The target, a response regulatory domain-containing protein from Rhizobiaceae: MRILVVDREFLVAMEVEAVLAEALPCEVQIATPRNYAVELERARFNVIVIDSALIDAENGEAARRLRASGAGLVFTTLGFEDMAGMQGWDGITVVSKPFDDHHLVEAVKNAARV

The starting design, an 84-residue minibinder: SEVEELLRRMKSPDMKEYAQHVFARLEQMRDNISPERLAEYQERIMAIFREAEGKGLSSKGKAKWLRKKAREIYYELLREVKAN

Backbone model:
Amino acid sequence: MRILVVDREFLVAMEVEAVLAEALPCEVQIATPRNYAVELERARFNVIVIDSALIDAENGEAARRLRASGAGLVFTTLGFEDMAGMQGWDGITVVSKPFDDHHLVEAVKNAARV
Amino acid sequence: SEVEELLRRMKSPDMKEYAQHVFARLEQMRDNISPERLAEYQERIMAIFREAEGKGLSSKGKAKWLRKKAREIYYELLREVKAN
Repeated sequence: MRILVVDREFLVAMEVEAVLAEALPCEVQIATPRNYAVELERARFNVIVIDSALIDAENGEAARRLRASGAGLVFTTLGFEDMAGMQGWDGITVVSKPFDDHHLVEAVKNAARV
Repeated sequence: SEVEELLRRMKSPDMKEYAQHVFARLEQMRDNISPERLAEYQERIMAIFREAEGKGLSSKGKAKWLRKKAREIYYELLREVKAN
């Protein structure tokens, strides 16, 4: 399972990588908001774990890229407003920060089944 | 500085790498939070790193414990910076 992790905070991305690598047979790649689009062009991923703050609009450039990737999606959030789901992203799991390890792992496993 | 001394004493490469990123990020936030608040967060995080060194755990176990304890403080800081 190949996973792309996108977060502005490198420490957050490292935490996700550590939790997932310990729990799953996976390969994790970390990307920044500035370079993840290039990484999506270079490779295929089973799951993308991405900070919900990077999703500006339901039909924006980020949304188009994520939908076109064919990867399962997991959104992460620092705030409470996205926990009930994000507009235009029905069925996509949102995981709060700080992460519950089990919840994060299960969200990724479920997203990979797509 | 106390941060430099702490980093010099750290034996676990994984813990040291994590600590370096944490303190580098705190320095980057200097202009986004009051000096008093930043110092409070830094001291809380320093205390956790010192405690981690004293644990009777494997190197991997110490790194896992450290990430769990420090992340709560770090996310609290991120929320405060975001609110400003």

The site combines a target helix bearing L11, V12 and M14 with loop residues L78, K97, P98 and F99. Among and around them lie the acidic E9, E15, E22 and D101. Binder helix 2 meets target L11 through Y18, H21 and V22, while binder helix 4 spans both the helix and the loops. All structures here are computed, so every effect on binding is a prediction rather than a measurement.

## Variant 1: Y75→M, R79→Y and K82→Y

Together, Y75→M, R79→Y and K82→Y on helix 4 lower predicted affinity relative to the start. Binder Y75 originally lies against target V12, L78, K97 and P98 and hydrogen-bonds to E15. Binder R79 bonds to the target's loop backbone, while K82 only grazes the surface. The variant cannot be placed reliably on the target, and no single mutation can be blamed.

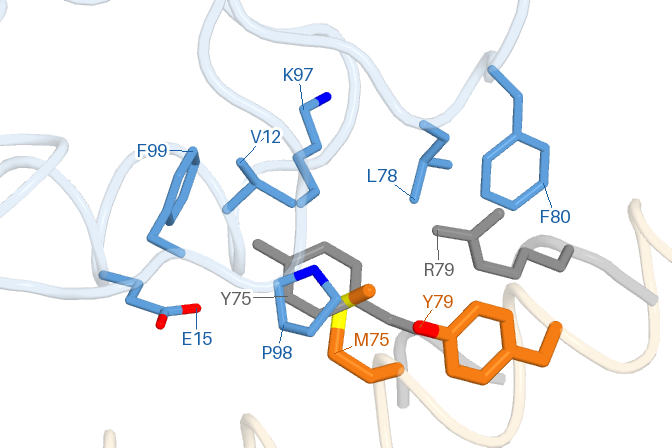
Y75→M and R79→Y near target V12, E15, L78, K97 and P98, with old side chains gray, new ones orange and target residues blue. Dashes in these pictures mark polar contacts in a single prediction; some don't hold up in repeat predictions, and the text doesn't count them.

## Variant 2: L78→I

The binder mutation L78→I is expected to hurt. This helix 4 leucine rests against target E9. Isoleucine branches closer to the backbone and may fit less well, but there is no dependable model of its contacts.

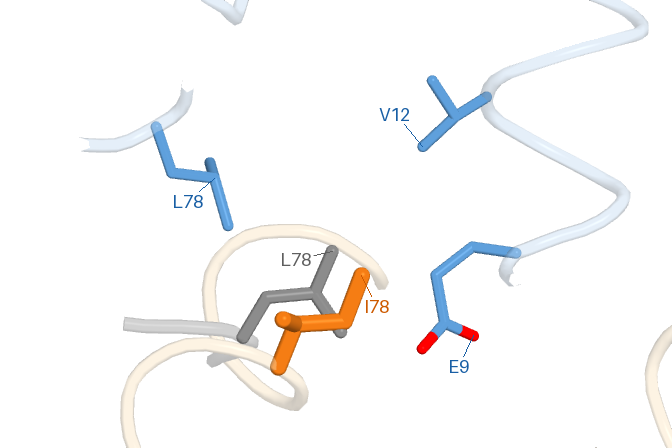
Binder L78→I beside target E9, V12 and L78.

## Variant 3: Y75→F

With Y75→F, computed binding goes down. Phenylalanine keeps the ring but lacks the hydroxyl that bonds to target E15. The new arrangement is uncertain, though the result suggests that this bond matters in the starting interface.

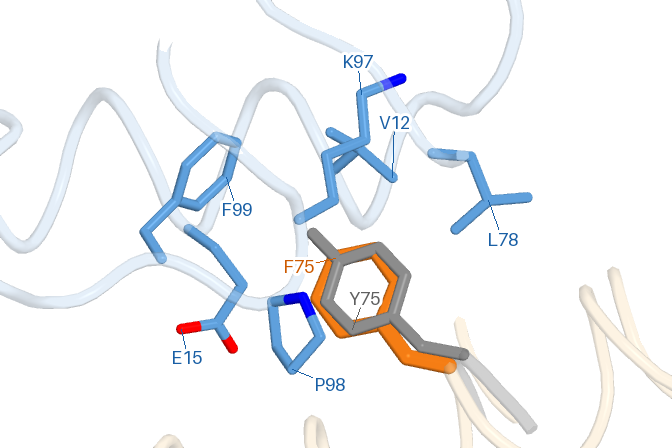
Y75→F among target V12, E15, K97 and P98.

## Variant 4: R25→K

The calculation disfavors R25→K on helix 2. The arginine forms a salt bridge with target E9, close to the like-charged target R8. Lysine preserves the charge but yields no trustworthy complex, so positive charge alone seems insufficient here.

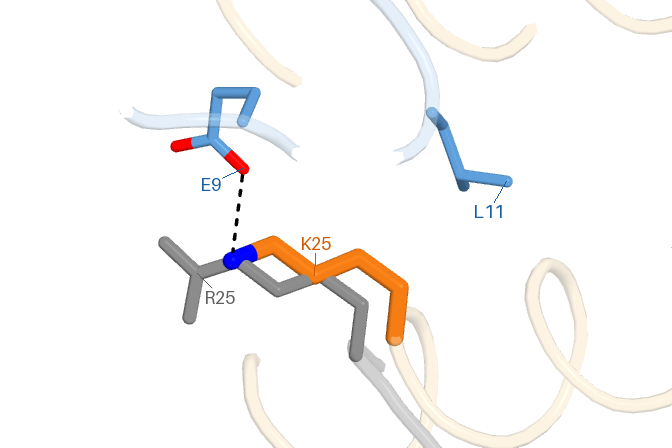
R25→K beside target E9 and L11.

## Variant 5: Y74→K

Predicted affinity is lower with Y74→K, and the start remains the best design so far. This helix 4 tyrosine hydrogen-bonds to target E9 and covers target L11. Lysine could in principle pair with the acid, but it lacks a broad packing face, and its placement is unresolved.

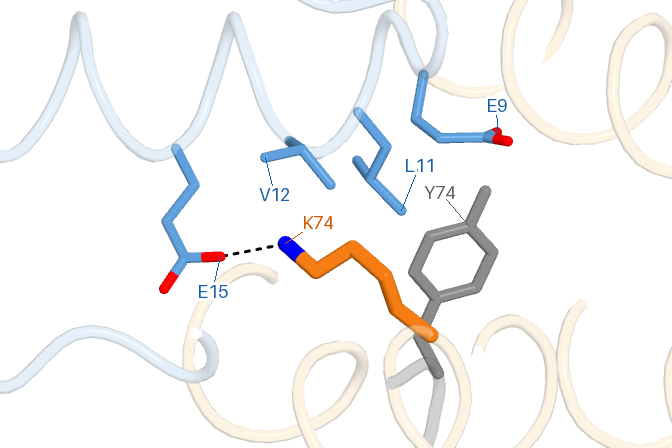
Y74→K near target E9, L11, V12 and E15.

## Variant 6: R71→I

R71→I on helix 4 sends computed binding sharply up and is carried forward. The arginine makes salt bridges with target E15 and D101, touches P98 and bonds to the F99 backbone. Isoleucine gives these up and packs against target L11. Meanwhile, binder R67 and K68 form salt bridges with target E15, binder Y74 gains packing against target E9, and binder Y75 loses contact with target E15.

A compact hydrophobic residue probably suits this position because neighbors can take over the charge pairing. A side chain with many polar contacts can still be worth replacing.

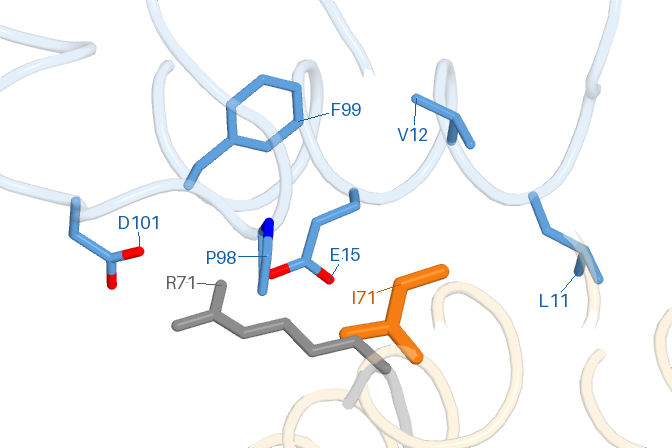
R71→I among target L11, E15, P98, F99 and D101.

## Variant 7: Y75→F

Made alongside I71, Y75→F is expected to help, and it joins the best design so far. The ring keeps target V12, K97 and P98 and trades target L78 for F99. The tyrosine hydroxyl has already lost its partner, target E15, so removing it plausibly avoids burying an unpaired polar group. That would explain why the same mutation has the opposite effect in variant 3.

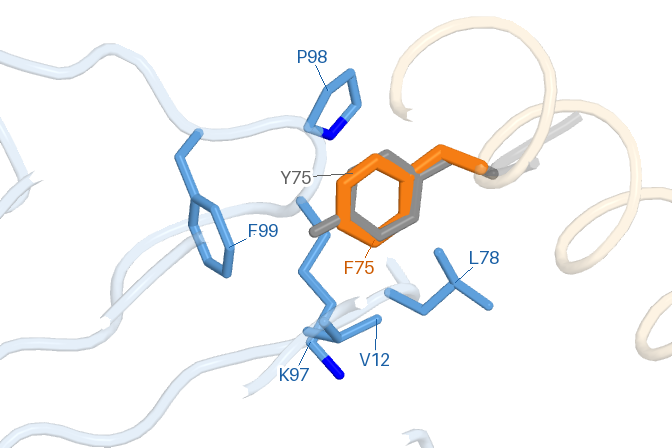
Y75→F among target V12, L78, K97, P98 and F99.

## Variant 8: R25→A

Predicted affinity is higher with R25→A, which is kept. Alanine loses the salt bridge to target E9 but still touches L11, and binder Y74 gains contact with target V12. The bridge may not repay the cost of immobilizing and desolvating a long side chain. Lysine, tried in the earlier background, would carry similar costs.

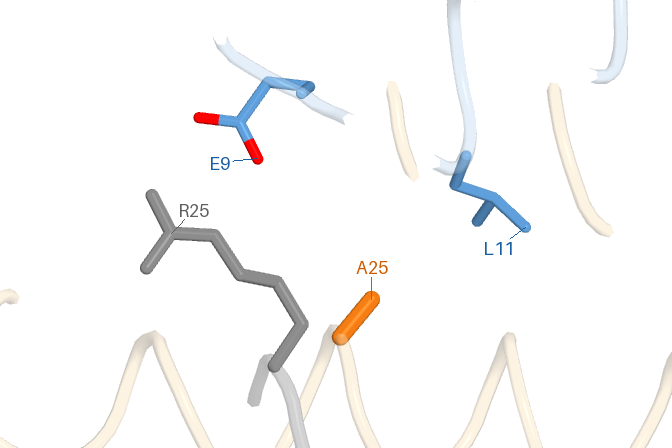
R25→A beside target E9 and L11.

## Variant 9: Y74→L

Y74→L is disfavored by the calculation. Tyrosine reaches target E9, L11 and V12 and hydrogen-bonds to E9, whereas leucine retains only L11. Binder A25 also loses touch with target L11. Hydrophobicity apparently cannot replace the reach of the ring.

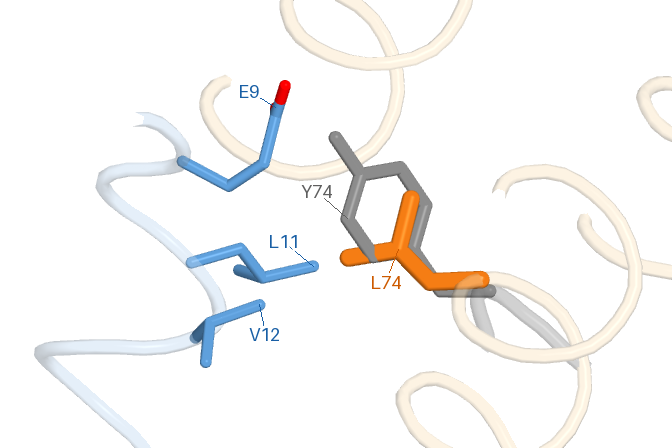
Y74→L against target E9, L11 and V12.

## Variant 10: K68→H

Computed binding drops with K68→H on helix 4. In the best design so far, this lysine forms salt bridges with target E15 and D101, while histidine makes no lasting contact. Being shorter and mostly neutral, it is probably a poor partner for these acids.

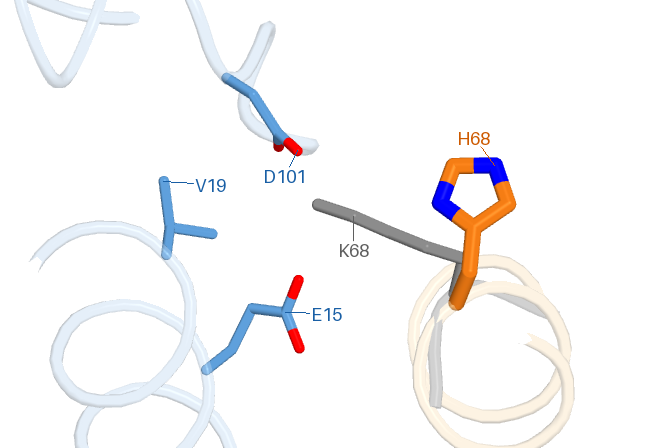
K68→H near target E15, V19 and D101.

## Variant 11: Y74→K

In the current background, Y74→K makes predicted affinity much lower. The mutation removes the ring that covers target E9, L11 and V12, along with the hydroxyl bonded to E9. No reliable complex emerges, but the result again points to a need for aromatic packing.

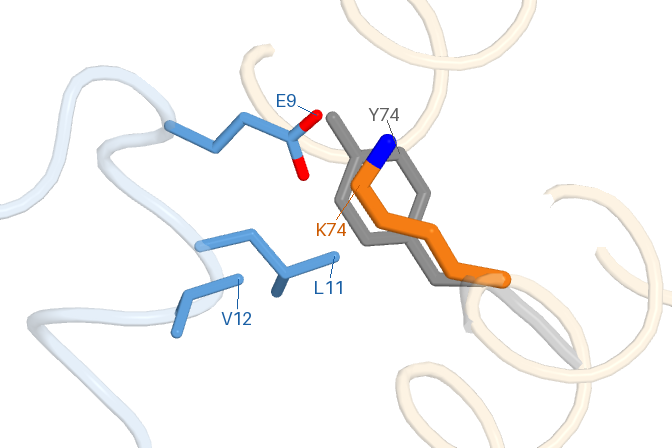
Y74→K beside target E9, L11 and V12.

## Variant 12: R79→K

R79→K leaves computed binding about the same and is not adopted. Lysine still lies against target L78 but loses arginine's hydrogen bonds to the backbone of target L78 and K97. Those bonds appear to add little net benefit, perhaps because water can replace them.

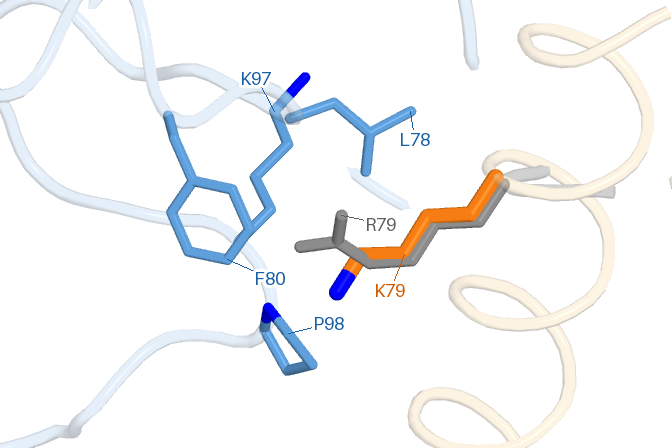
R79→K near target L78, F80, K97 and P98.

## Variant 13: F75→L

The calculation is largely indifferent to F75→L, so phenylalanine stays. Leucine keeps target K97 and P98 and exchanges V12 and F99 for target L78. Among other shifts, binder I71 picks up target V12 as binder Y74 releases it, and binder K64 gains a salt bridge with target D101. Position 75 seems to accept more than one nonpolar shape.

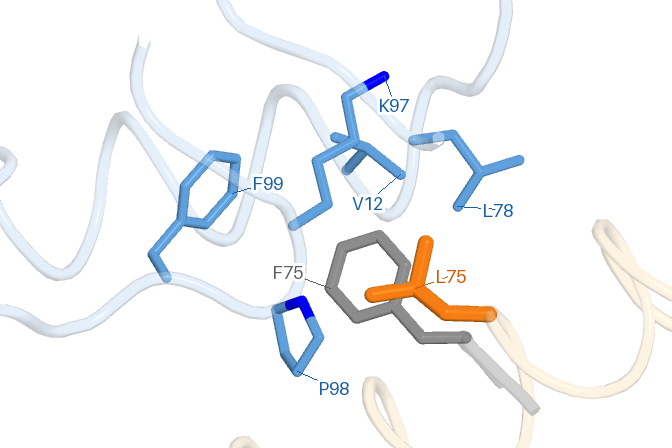
F75→L among target V12, L78, K97, P98 and F99.

## Variant 14: Y18→F

On helix 2, Y18→F is expected to hurt. Tyrosine contacts target L11 and M14, but phenylalanine reaches only L11. The hydroxyl has no modeled hydrogen bond to the target, so reduced packing is a possible, if incomplete, explanation.

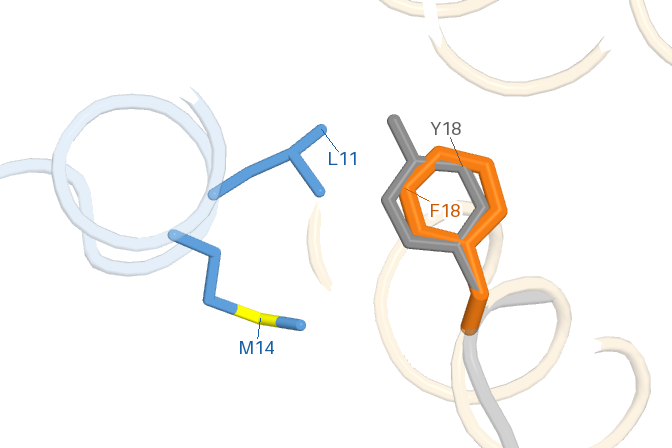
Y18→F beside target L11 and M14.

## Variant 15: L66→A, K69→R and E72→L

Combining L66→A, K69→R and E72→L on helix 4 raises predicted affinity, and all three are carried forward. Binder L72 packs against target P98, where the glutamate had no stable contact. Positions 66 and 69 make no persistent target contact before or after. Binder Y18 loses its packing against target M14, as does binder Y74 against target E9. Covering the proline is a plausible source of the gain, but no variant separates the three mutations.

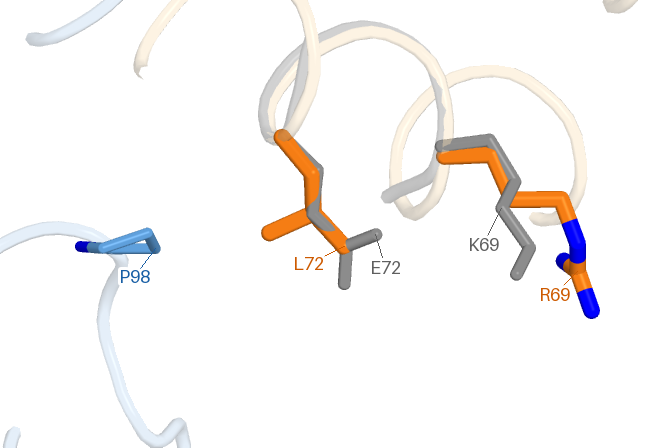
E72→L and K69→R with target P98.

## Variant 16: M29→H

With M29→H on helix 2, computed binding is essentially unchanged, and methionine is retained. Histidine turns a glancing contact with target E9 into a hydrogen bond, and binder Y74 regains packing against that acid. The new bond may only repay the cost of displacing water.

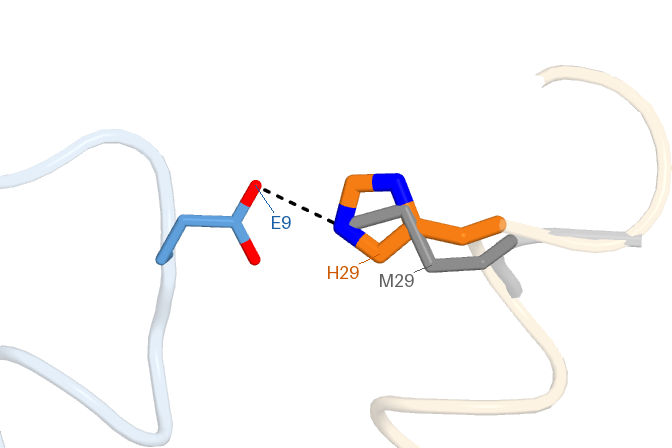
M29→H beside target E9.

## Variant 17: F75→Y

Restoring tyrosine through F75→Y lowers predicted affinity. The ring trades target F99 for target L78, and its hydroxyl does not recover the bond to target E15. Although binder Y74 regains packing against target E9, the result agrees with variant 7: an unpaired hydroxyl seems costly here.

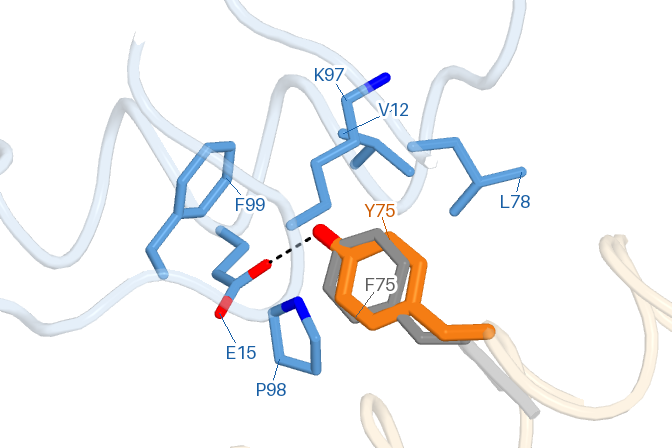
F75→Y among target V12, E15, L78, P98 and F99.

## Variant 18: A70→V, Y74→F and K82→Y

The set A70→V, Y74→F and K82→Y has little effect on computed binding and is not kept. Neither residue at position 70 holds a target contact. Binder F74 packs against target E9, L11 and V12 without tyrosine's hydrogen bond. Binder Y82 reaches target R8, E9 and L78 and bonds to E9, while binder R79 loses its bond to target K97. Gains and losses may cancel, so the Y74 hydroxyl is not shown to be dispensable.

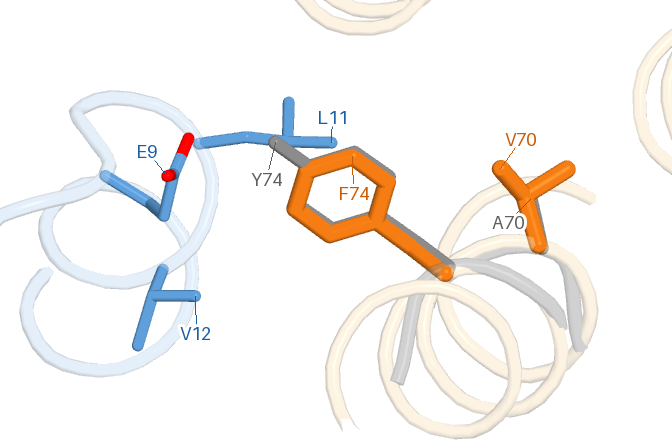
Y74→F and A70→V with target E9, L11 and V12.

## The final design

The best design overall is variant 15: SEVEELLRRMKSPDMKEYAQHVFAALEQMRDNISPERLAEYQERIMAIFREAEGKGLSSKGKAKWARKRAILIYFELLREVKAN

It carries R25→A, L66→A, K69→R, R71→I, E72→L and Y75→F. Its interface is modeled with confidence, and its predicted affinity is far higher than that of the start.

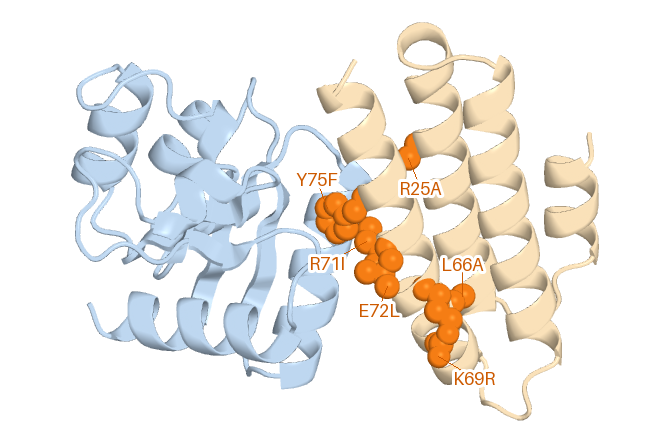
The final complex, with the target pale blue, the binder pale orange and side chains that differ from the start as orange spheres.

## What this target wants from a binder

The predictions favor a nonpolar center over target L11, V12 and P98. Binder Y18, V22 and a small A25 meet target L11 from helix 2. Helix 4 supplies a compact hydrophobic I71, an aromatic ring at 74, and phenylalanine or leucine at 75. Binder L72 extends this surface, although its support comes only from a combined change.

Around that center, the favored models use long positive side chains: binder K64 pairs with target E22, R67 with target E15, and K68 with target E15 and D101. The calculations argue against arginine at binder position 71, lysine or leucine at 74, histidine at 68, phenylalanine at 18 and an unpaired hydroxyl at 75. In the starting background, they also disfavor lysine at 25 and isoleucine at 78.